The target was a sigma-70 region 4 type 2 domain from Haliscomenobacter hydrossis. Its site was a helical, arginine-rich surface, and the binder was a 125-residue nanobody. All structures and binding effects described here came from prediction rather than measurement.

Target sequence: MINHFRRGKAQPQSDDLSLASELPGEAFDPATQQMVEYVQELIKTSLSEEDQLIMRLRAIEDYTYQEIADIMGMPIDTVSTRIHRARRILRNKI

Starting nanobody sequence: QVQLVESGGGVVQPGRSLRLSCAASGSIDDINMMGWYRQAPGKQRELVASIIIDAGTPNYADSVKGRFTISRDNSKNTMYLQMNSLKPEDTAVYYCYARYVTDSSTDADDAIYYWGQGTQVTVSS

Residues were numbered sequentially along each chain, not by an antibody scheme. The site comprised target Arg58, Tyr65 and much of the stretch from Ile76 to Asn92. Every substitution was made in the nanobody, and each mutant was built from and compared with the incumbent, the best design up to that point.

The first mutant changed threonine 102 to tryptophan and serine 105 to threonine in CDR3. Thr102 had grazed target Arg85 and Arg88, and Ser105 target Thr81 and Arg85. The mutant's affinity was estimated to be lower than the incumbent's. It could not be placed reliably on the target. Added bulk may have disturbed the loop, but neither substitution could be blamed individually.

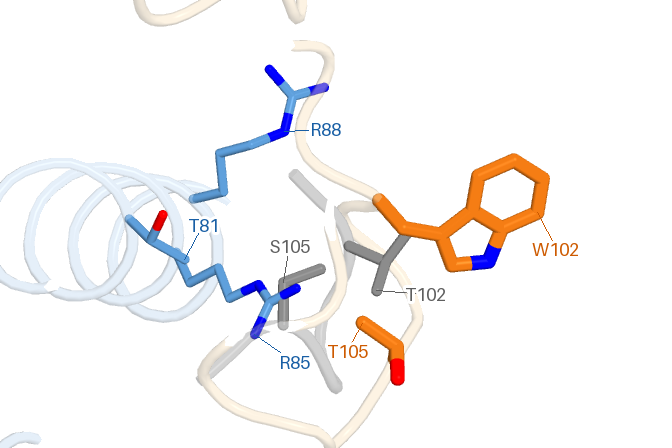
Threonine 102 to tryptophan and serine 105 to threonine near target Thr81, Arg85 and Arg88, with old side chains gray, new ones orange and target residues blue. Only one of the repeated predictions is pictured each time, with dashes for its possible hydrogen bonds; some don't hold up in repeat predictions, and the text doesn't count them.

Aspartate 30 to alanine altered a CDR1 residue that lay against target Arg88 and formed salt bridges with Arg88 and Arg91. In this binder, the substitution was predicted to reduce binding sharply. No dependable complex emerged, plausibly because a methyl group could not replace a carboxylate paired with arginines.

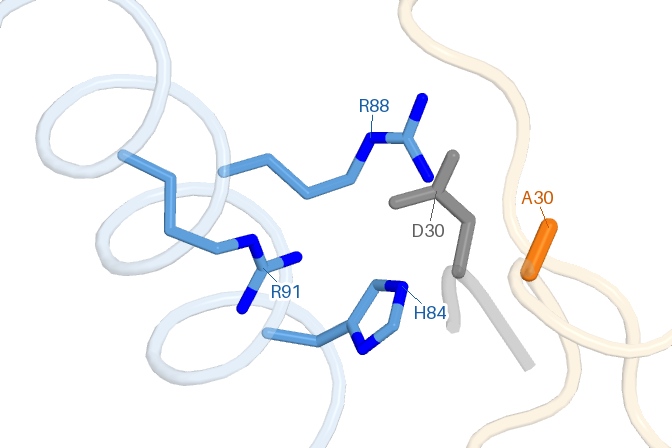
Aspartate 30 to alanine beside target His84, Arg88 and Arg91.

Valine 101 to isoleucine enlarged a CDR3 side chain nestled against target Thr81, His84 and Arg85. Versus the incumbent, the mutant was probably a much weaker binder. Its placement was uncertain. Both residues are hydrophobic and beta-branched, so the likely difficulty was a lack of room for the extra carbon.

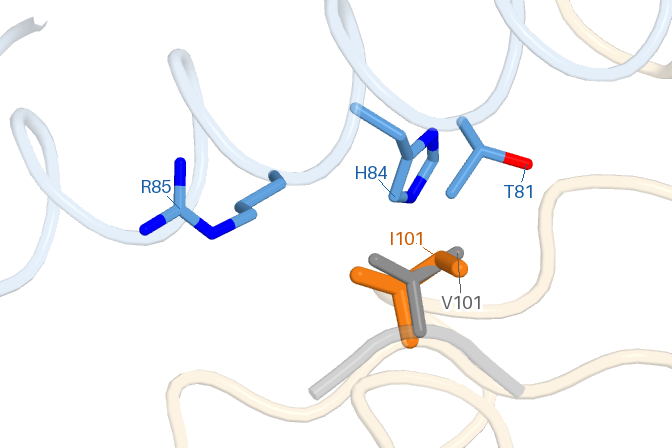
Valine 101 to isoleucine, overlaid on the earlier pose, with target Thr81, His84 and Arg85.

Alanine 55 to threonine was examined next, at a CDR2 position resting on target Tyr65. The predicted effect was reduced binding. The model settled on no clear arrangement; a branched, polar side chain may have fitted the aromatic ring less well than a methyl group.

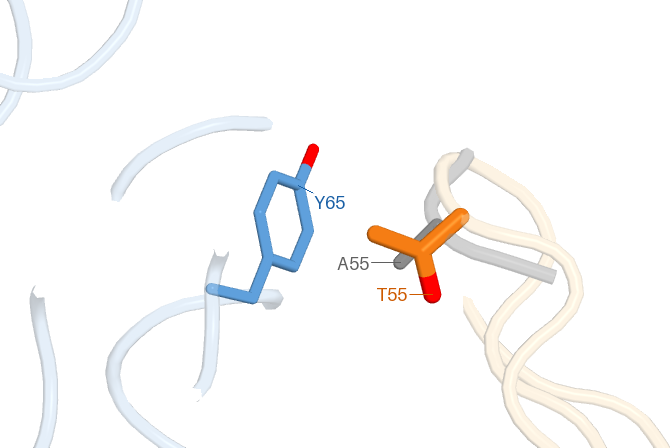
Alanine 55 to threonine, overlaid on the earlier pose, with target Tyr65.

Aspartate 54 to asparagine concerned the adjacent CDR2 residue, which lay against target Tyr65, hydrogen-bonded to Tyr65 and His84, and formed a salt bridge with Arg87. According to the prediction, the mutant bound worse than the incumbent. Its contacts could not be assigned. Asparagine keeps nearly the same shape and can still hydrogen-bond, which pointed to the missing charge.

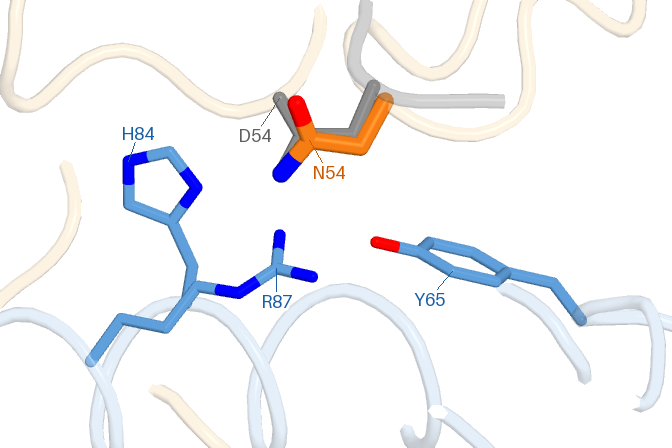
Aspartate 54 to asparagine, overlaid on the earlier pose, with target Tyr65, His84 and Arg87.

Aspartate 29 to glutamate in CDR1 was combined with threonine 102 to alanine. Asp29 had made a backbone hydrogen bond with target His84, while Thr102 skimmed Arg85 and Arg88. Modelled with the target, the mutant seemed the weaker binder. It lacked a trustworthy pose, and the original contacts offered no clear explanation.

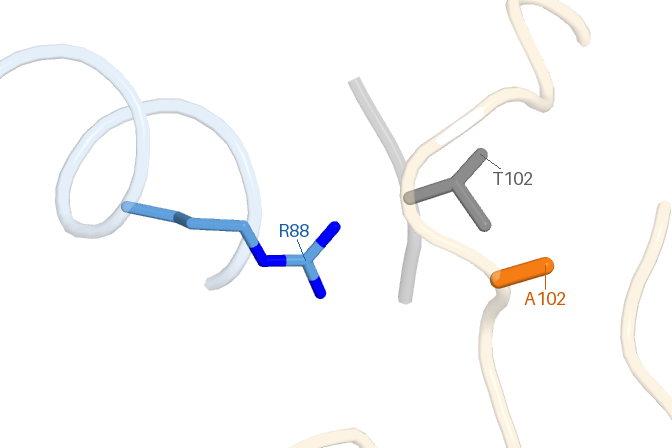
Threonine 102 to alanine near target Arg88.

Methionine 33 to lysine in CDR1 was paired with proline 58 to threonine in CDR2. Neither original residue touched the target consistently. The mutant's affinity was estimated to be far higher than the incumbent's. Lys33 formed a salt bridge with target Asp77, against which nanobody Ala108 now also rested, while Thr58 made no lasting contact. The new charge pair was a plausible cause, although replacing proline could have helped through the backbone. This mutant became the incumbent, and both substitutions were carried forward.

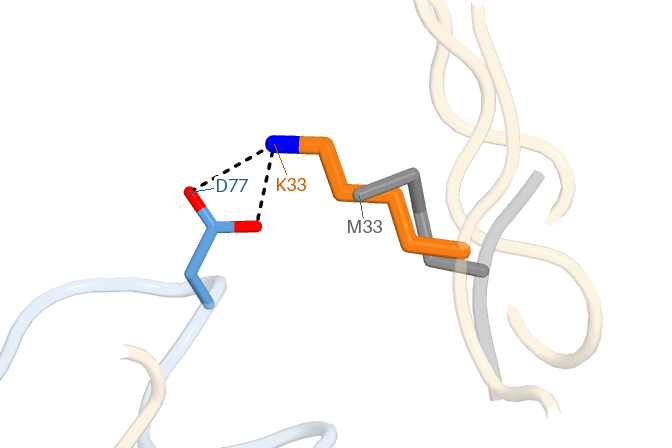
Methionine 33 to lysine beside target Asp77.

Serine 105 to isoleucine put a hydrophobic side chain where serine had brushed target Thr81 and Arg85. In this background, the substitution was computed to weaken binding greatly. Ile105 had no stable contact. Nanobody Arg99 and Thr102 gained hydrogen bonds with target Thr81 and Arg85, respectively, but packing was lost between Asp30 and target Arg88, Asn32 and target His84, and Arg99 and target Asp77. As threonine may have done earlier, a branched residue here perhaps shifted the loop unfavorably.

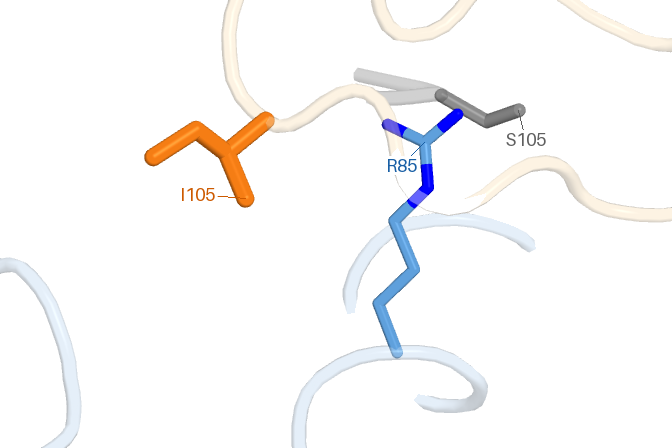
Serine 105 to isoleucine near target Arg85, with the earlier binder overlaid on the new pose.

Asparagine 32 to arginine replaced a CDR1 residue that hydrogen-bonded to target Ser80 and Thr81 and lay against His84. Relative to the incumbent, the mutant was expected to bind far more weakly. No reliable pose was found. A long cation probably fitted poorly so close to the helix, and the target's arginines may have repelled it.

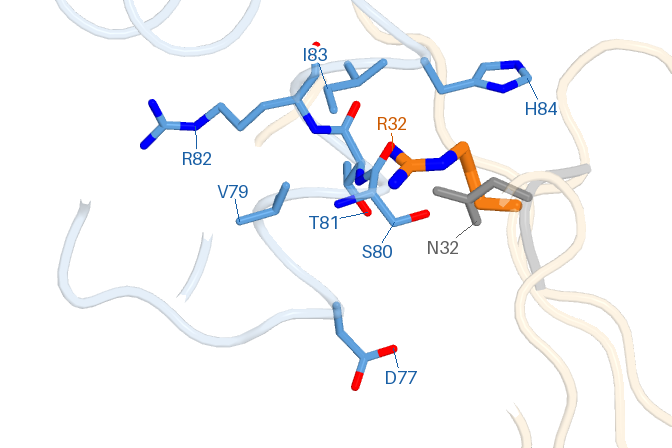
Asparagine 32 to arginine, overlaid on the earlier pose, with target Asp77 and Val79 through His84.

Asparagine 32 to serine was combined with threonine 102 to tryptophan. The asparagine had engaged target Ser80, Thr81 and His84, and the threonine had lightly contacted Arg85 and Arg88. The prediction was a large reduction in binding. The complex was poorly defined. Serine may have been too short to keep asparagine's contacts, but the tryptophan could also have been responsible.

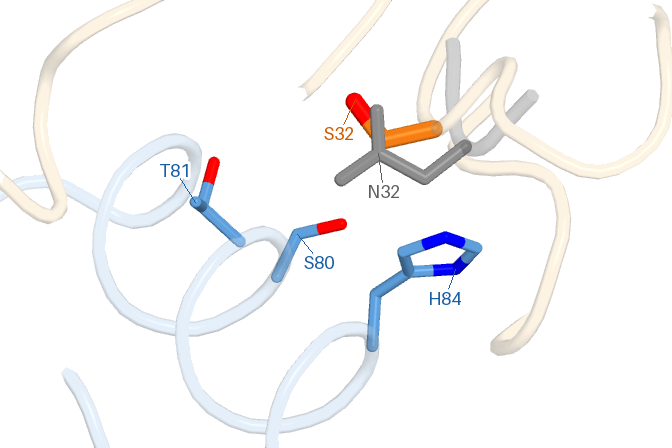
Asparagine 32 to serine beside target Ser80, Thr81 and His84.

Isoleucine 52 to asparagine in CDR2 accompanied valine 101 to alanine. Ile52 had leaned on target Tyr65 and Ile76; Val101 had sat against Thr81, His84 and Arg85, with a backbone hydrogen bond to Arg88. By the model's account, the mutant bound much worse than the incumbent. It could not be positioned with confidence. Both substitutions removed nonpolar surface, so lost packing was a reasonable explanation, though their shares were unknown.

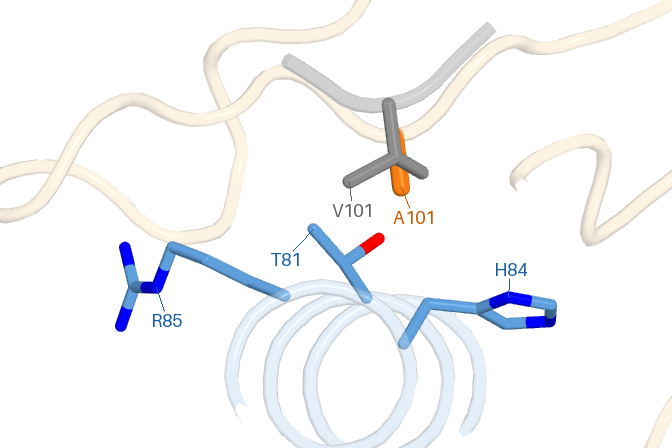
Valine 101 to alanine beside target Thr81, His84 and Arg85.

Asparagine 32 to aspartate added a charge to the residue contacting target Ser80, Thr81 and His84. In the modelled complex, the mutant appeared to be the stronger binder. Asp32 kept the hydrogen bond to Ser80 and the packing on His84, but not the bond to Thr81. Elsewhere, nanobody Asp54 and Tyr100 gained hydrogen bonds to target His84 and Arg88, respectively, and Thr106 settled against target Arg85, while Ala108 left target Asp77. Unlike arginine or serine, aspartate preserved asparagine's size, and its charge probably suited the basic surface. The substitution was kept in the new incumbent.

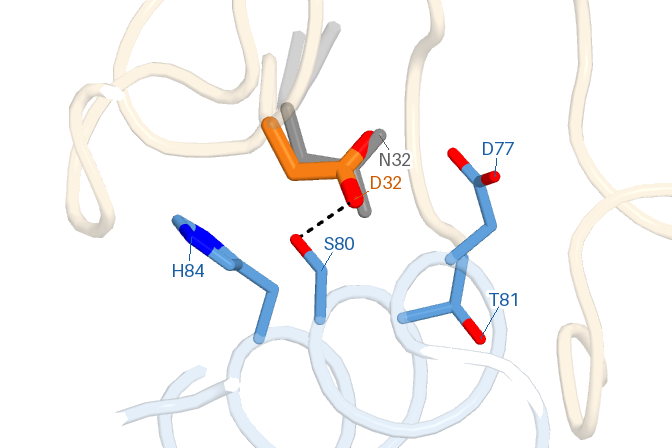
Asparagine 32 to aspartate with target Asp77, Ser80, Thr81 and His84.

Serine 104 to phenylalanine introduced a ring at a CDR3 position in glancing contact with target Arg85. The estimated affinity was close to the incumbent's. Phe104 touched Arg85 just as lightly, suggesting that this peripheral position had room for bulk but little to pack against. Serine was retained.

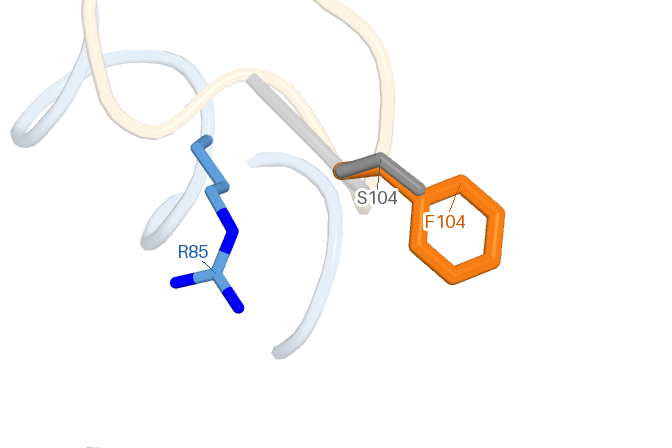
Serine 104 to phenylalanine near target Arg85.

Aspartate 107 to serine changed a CDR3 residue lying against target Thr78. The substitution was predicted to leave binding essentially unaltered. Ser107 only brushed Thr78 and Thr81, and nanobody Asp32 gained a hydrogen bond to the backbone of target Thr81. Asp107 had formed no salt bridge, which may explain why its charge was dispensable. The incumbent was unchanged.

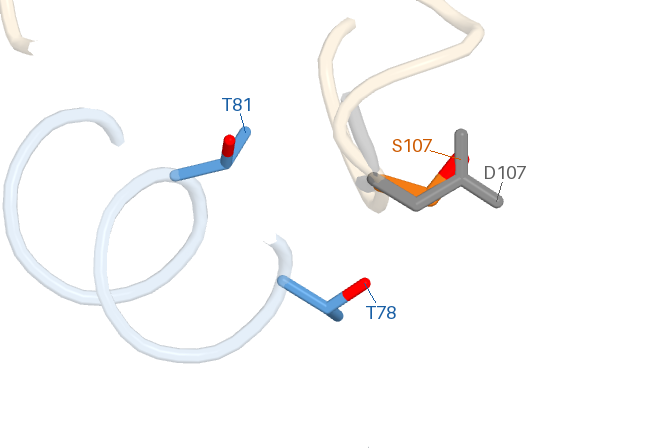
Aspartate 107 to serine near target Thr78 and Thr81.

Arginine 99 to glutamate was made together with aspartate 107 to glutamate, both in CDR3. Arg99 had rested on target Asp77 and Thr81 and formed a salt bridge with Asp77; Asp107 had rested on Thr78. Against the incumbent, this was probably a far weaker binder. No credible pose resulted. Placing an acid opposite Asp77 would be expected to turn attraction into repulsion, although the longer residue at 107 may have contributed.

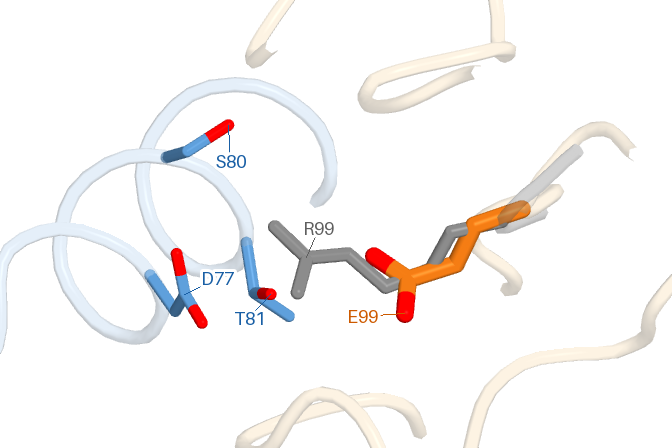
Arginine 99 to glutamate beside target Asp77, Ser80 and Thr81.

Aspartate 30 to alanine was examined again, now with Asp32, Lys33 and Thr58 present. Asp30 still lay against target Arg88 and paired with Arg88 and Arg91. The calculation indicated reduced binding. This time a pose persisted, with Ala30 only grazing target His84 and Arg88. Nanobody Asp54 lost its contacts with target Tyr65 and His84, and Thr57 its contact with target Ile76. Nanobody Asp29 and Val101 gained backbone hydrogen bonds with target His84 and Arg88, respectively, and Ile52 met target Ser80. These apparently did not offset the lost salt bridges, though the intervening substitutions may have cushioned the loss.

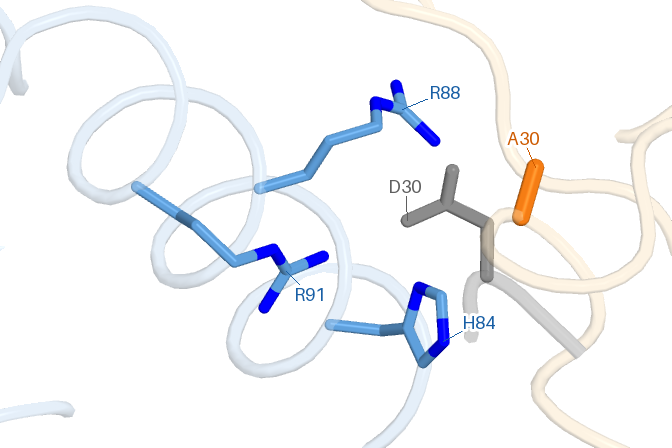
Aspartate 30 to alanine with target His84, Arg88 and Arg91.

Threonine 57 to serine in CDR2 was combined with arginine 99 to tyrosine. Thr57 had lain against target Ile76, and Arg99 against Thr81 and its charge partner, Asp77. The mutant was predicted to bind much worse than the incumbent. Its orientation remained unresolved. Tyrosine could not form the salt bridge and serine lacked threonine's methyl group, and either might have mattered.

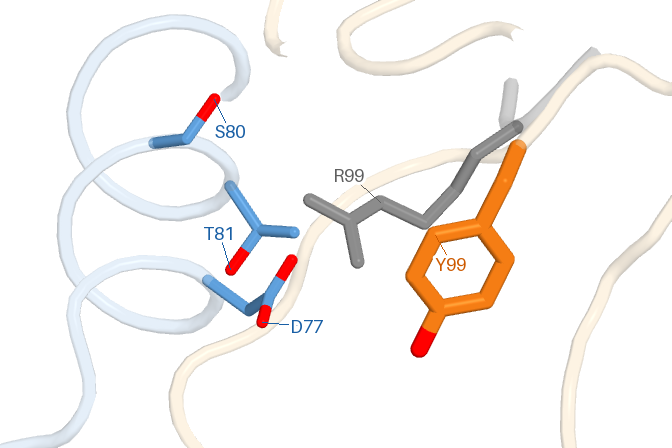
Arginine 99 to tyrosine, overlaid on the earlier pose, with target Asp77, Ser80 and Thr81.

Arginine 99 to phenylalanine was paired with aspartate 103 to glutamate in CDR3. Arg99 had engaged target Asp77 and Thr81, while Asp103 made a backbone hydrogen bond with Arg85 and a salt bridge with Arg88. When modelled, the mutant appeared a far weaker binder. Its interface could not be established. Loss of the cation facing Asp77 was common to every Arg99 mutant and was a likely factor, but it was never examined alone.

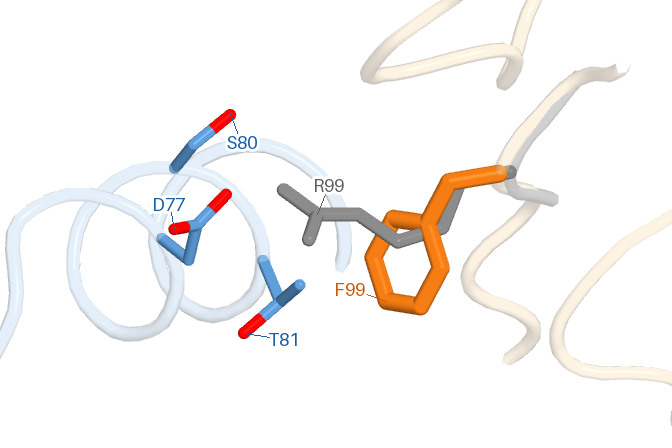
Arginine 99 to phenylalanine, overlaid on the earlier pose, with target Asp77, Ser80 and Thr81.

Aspartate 32 to tyrosine was combined with lysine 33 to arginine. Asp32 had hydrogen-bonded to target Ser80 and lain against His84, and Lys33 had paired with Asp77. The estimated affinity was far below the incumbent's. No well-supported complex was obtained. Tyrosine removed a charge and, like arginine earlier, may have been too large for position 32; the effect of Arg33 could not be separated.

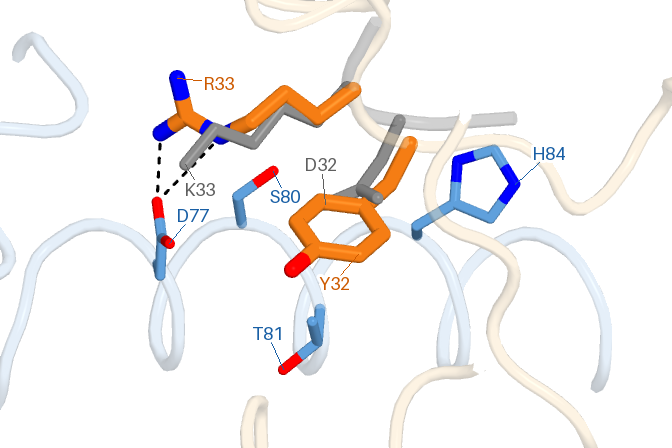
Aspartate 32 to tyrosine and lysine 33 to arginine with target Asp77, Ser80, Thr81 and His84.

The best design overall carried asparagine 32 to aspartate, methionine 33 to lysine and proline 58 to threonine. It was predicted to bind far better than the starting nanobody, with moderate confidence in the modelled interface.

Final nanobody sequence: QVQLVESGGGVVQPGRSLRLSCAASGSIDDIDKMGWYRQAPGKQRELVASIIIDAGTTNYADSVKGRFTISRDNSKNTMYLQMNSLKPEDTAVYYCYARYVTDSSTDADDAIYYWGQGTQVTVSS

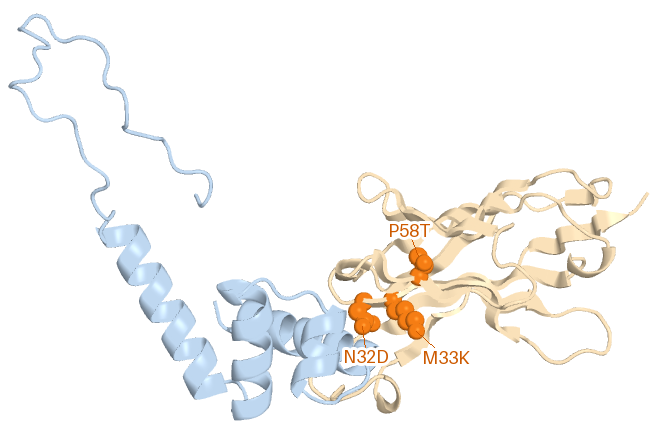
The final complex, with the target pale blue, the nanobody pale orange and the substituted side chains as orange spheres.

Overall, the predictions favored a binder that matched the target's charges locally. Acids suited the basic helix: nanobody Asp30 faced target Arg88 and Arg91, Asp54 faced Arg87, and Asp103 faced Arg88, although Asp103 was never changed alone. Position 32 did best with a compact acid against target Ser80 and His84. Target Asp77 called for cations, supplied by nanobody Lys33 and Arg99, with the caveat that both were only varied alongside other substitutions.

The predictions also favored closely fitted packing, with nanobody Val101 against target Thr81, His84 and Arg85, and Ala55 against target Tyr65. Nanobody Ile52 and Thr57 covered target Ile76, with less direct evidence of their importance. Nanobody positions 104 and 107 tolerated phenylalanine and serine, respectively, without predicted gain. The changes to avoid were neutralizing Asp30 or Asp54, enlarging positions 32, 55 or 101, placing a branched hydrophobic residue at 105 and, probably, removing the positive charge at 99.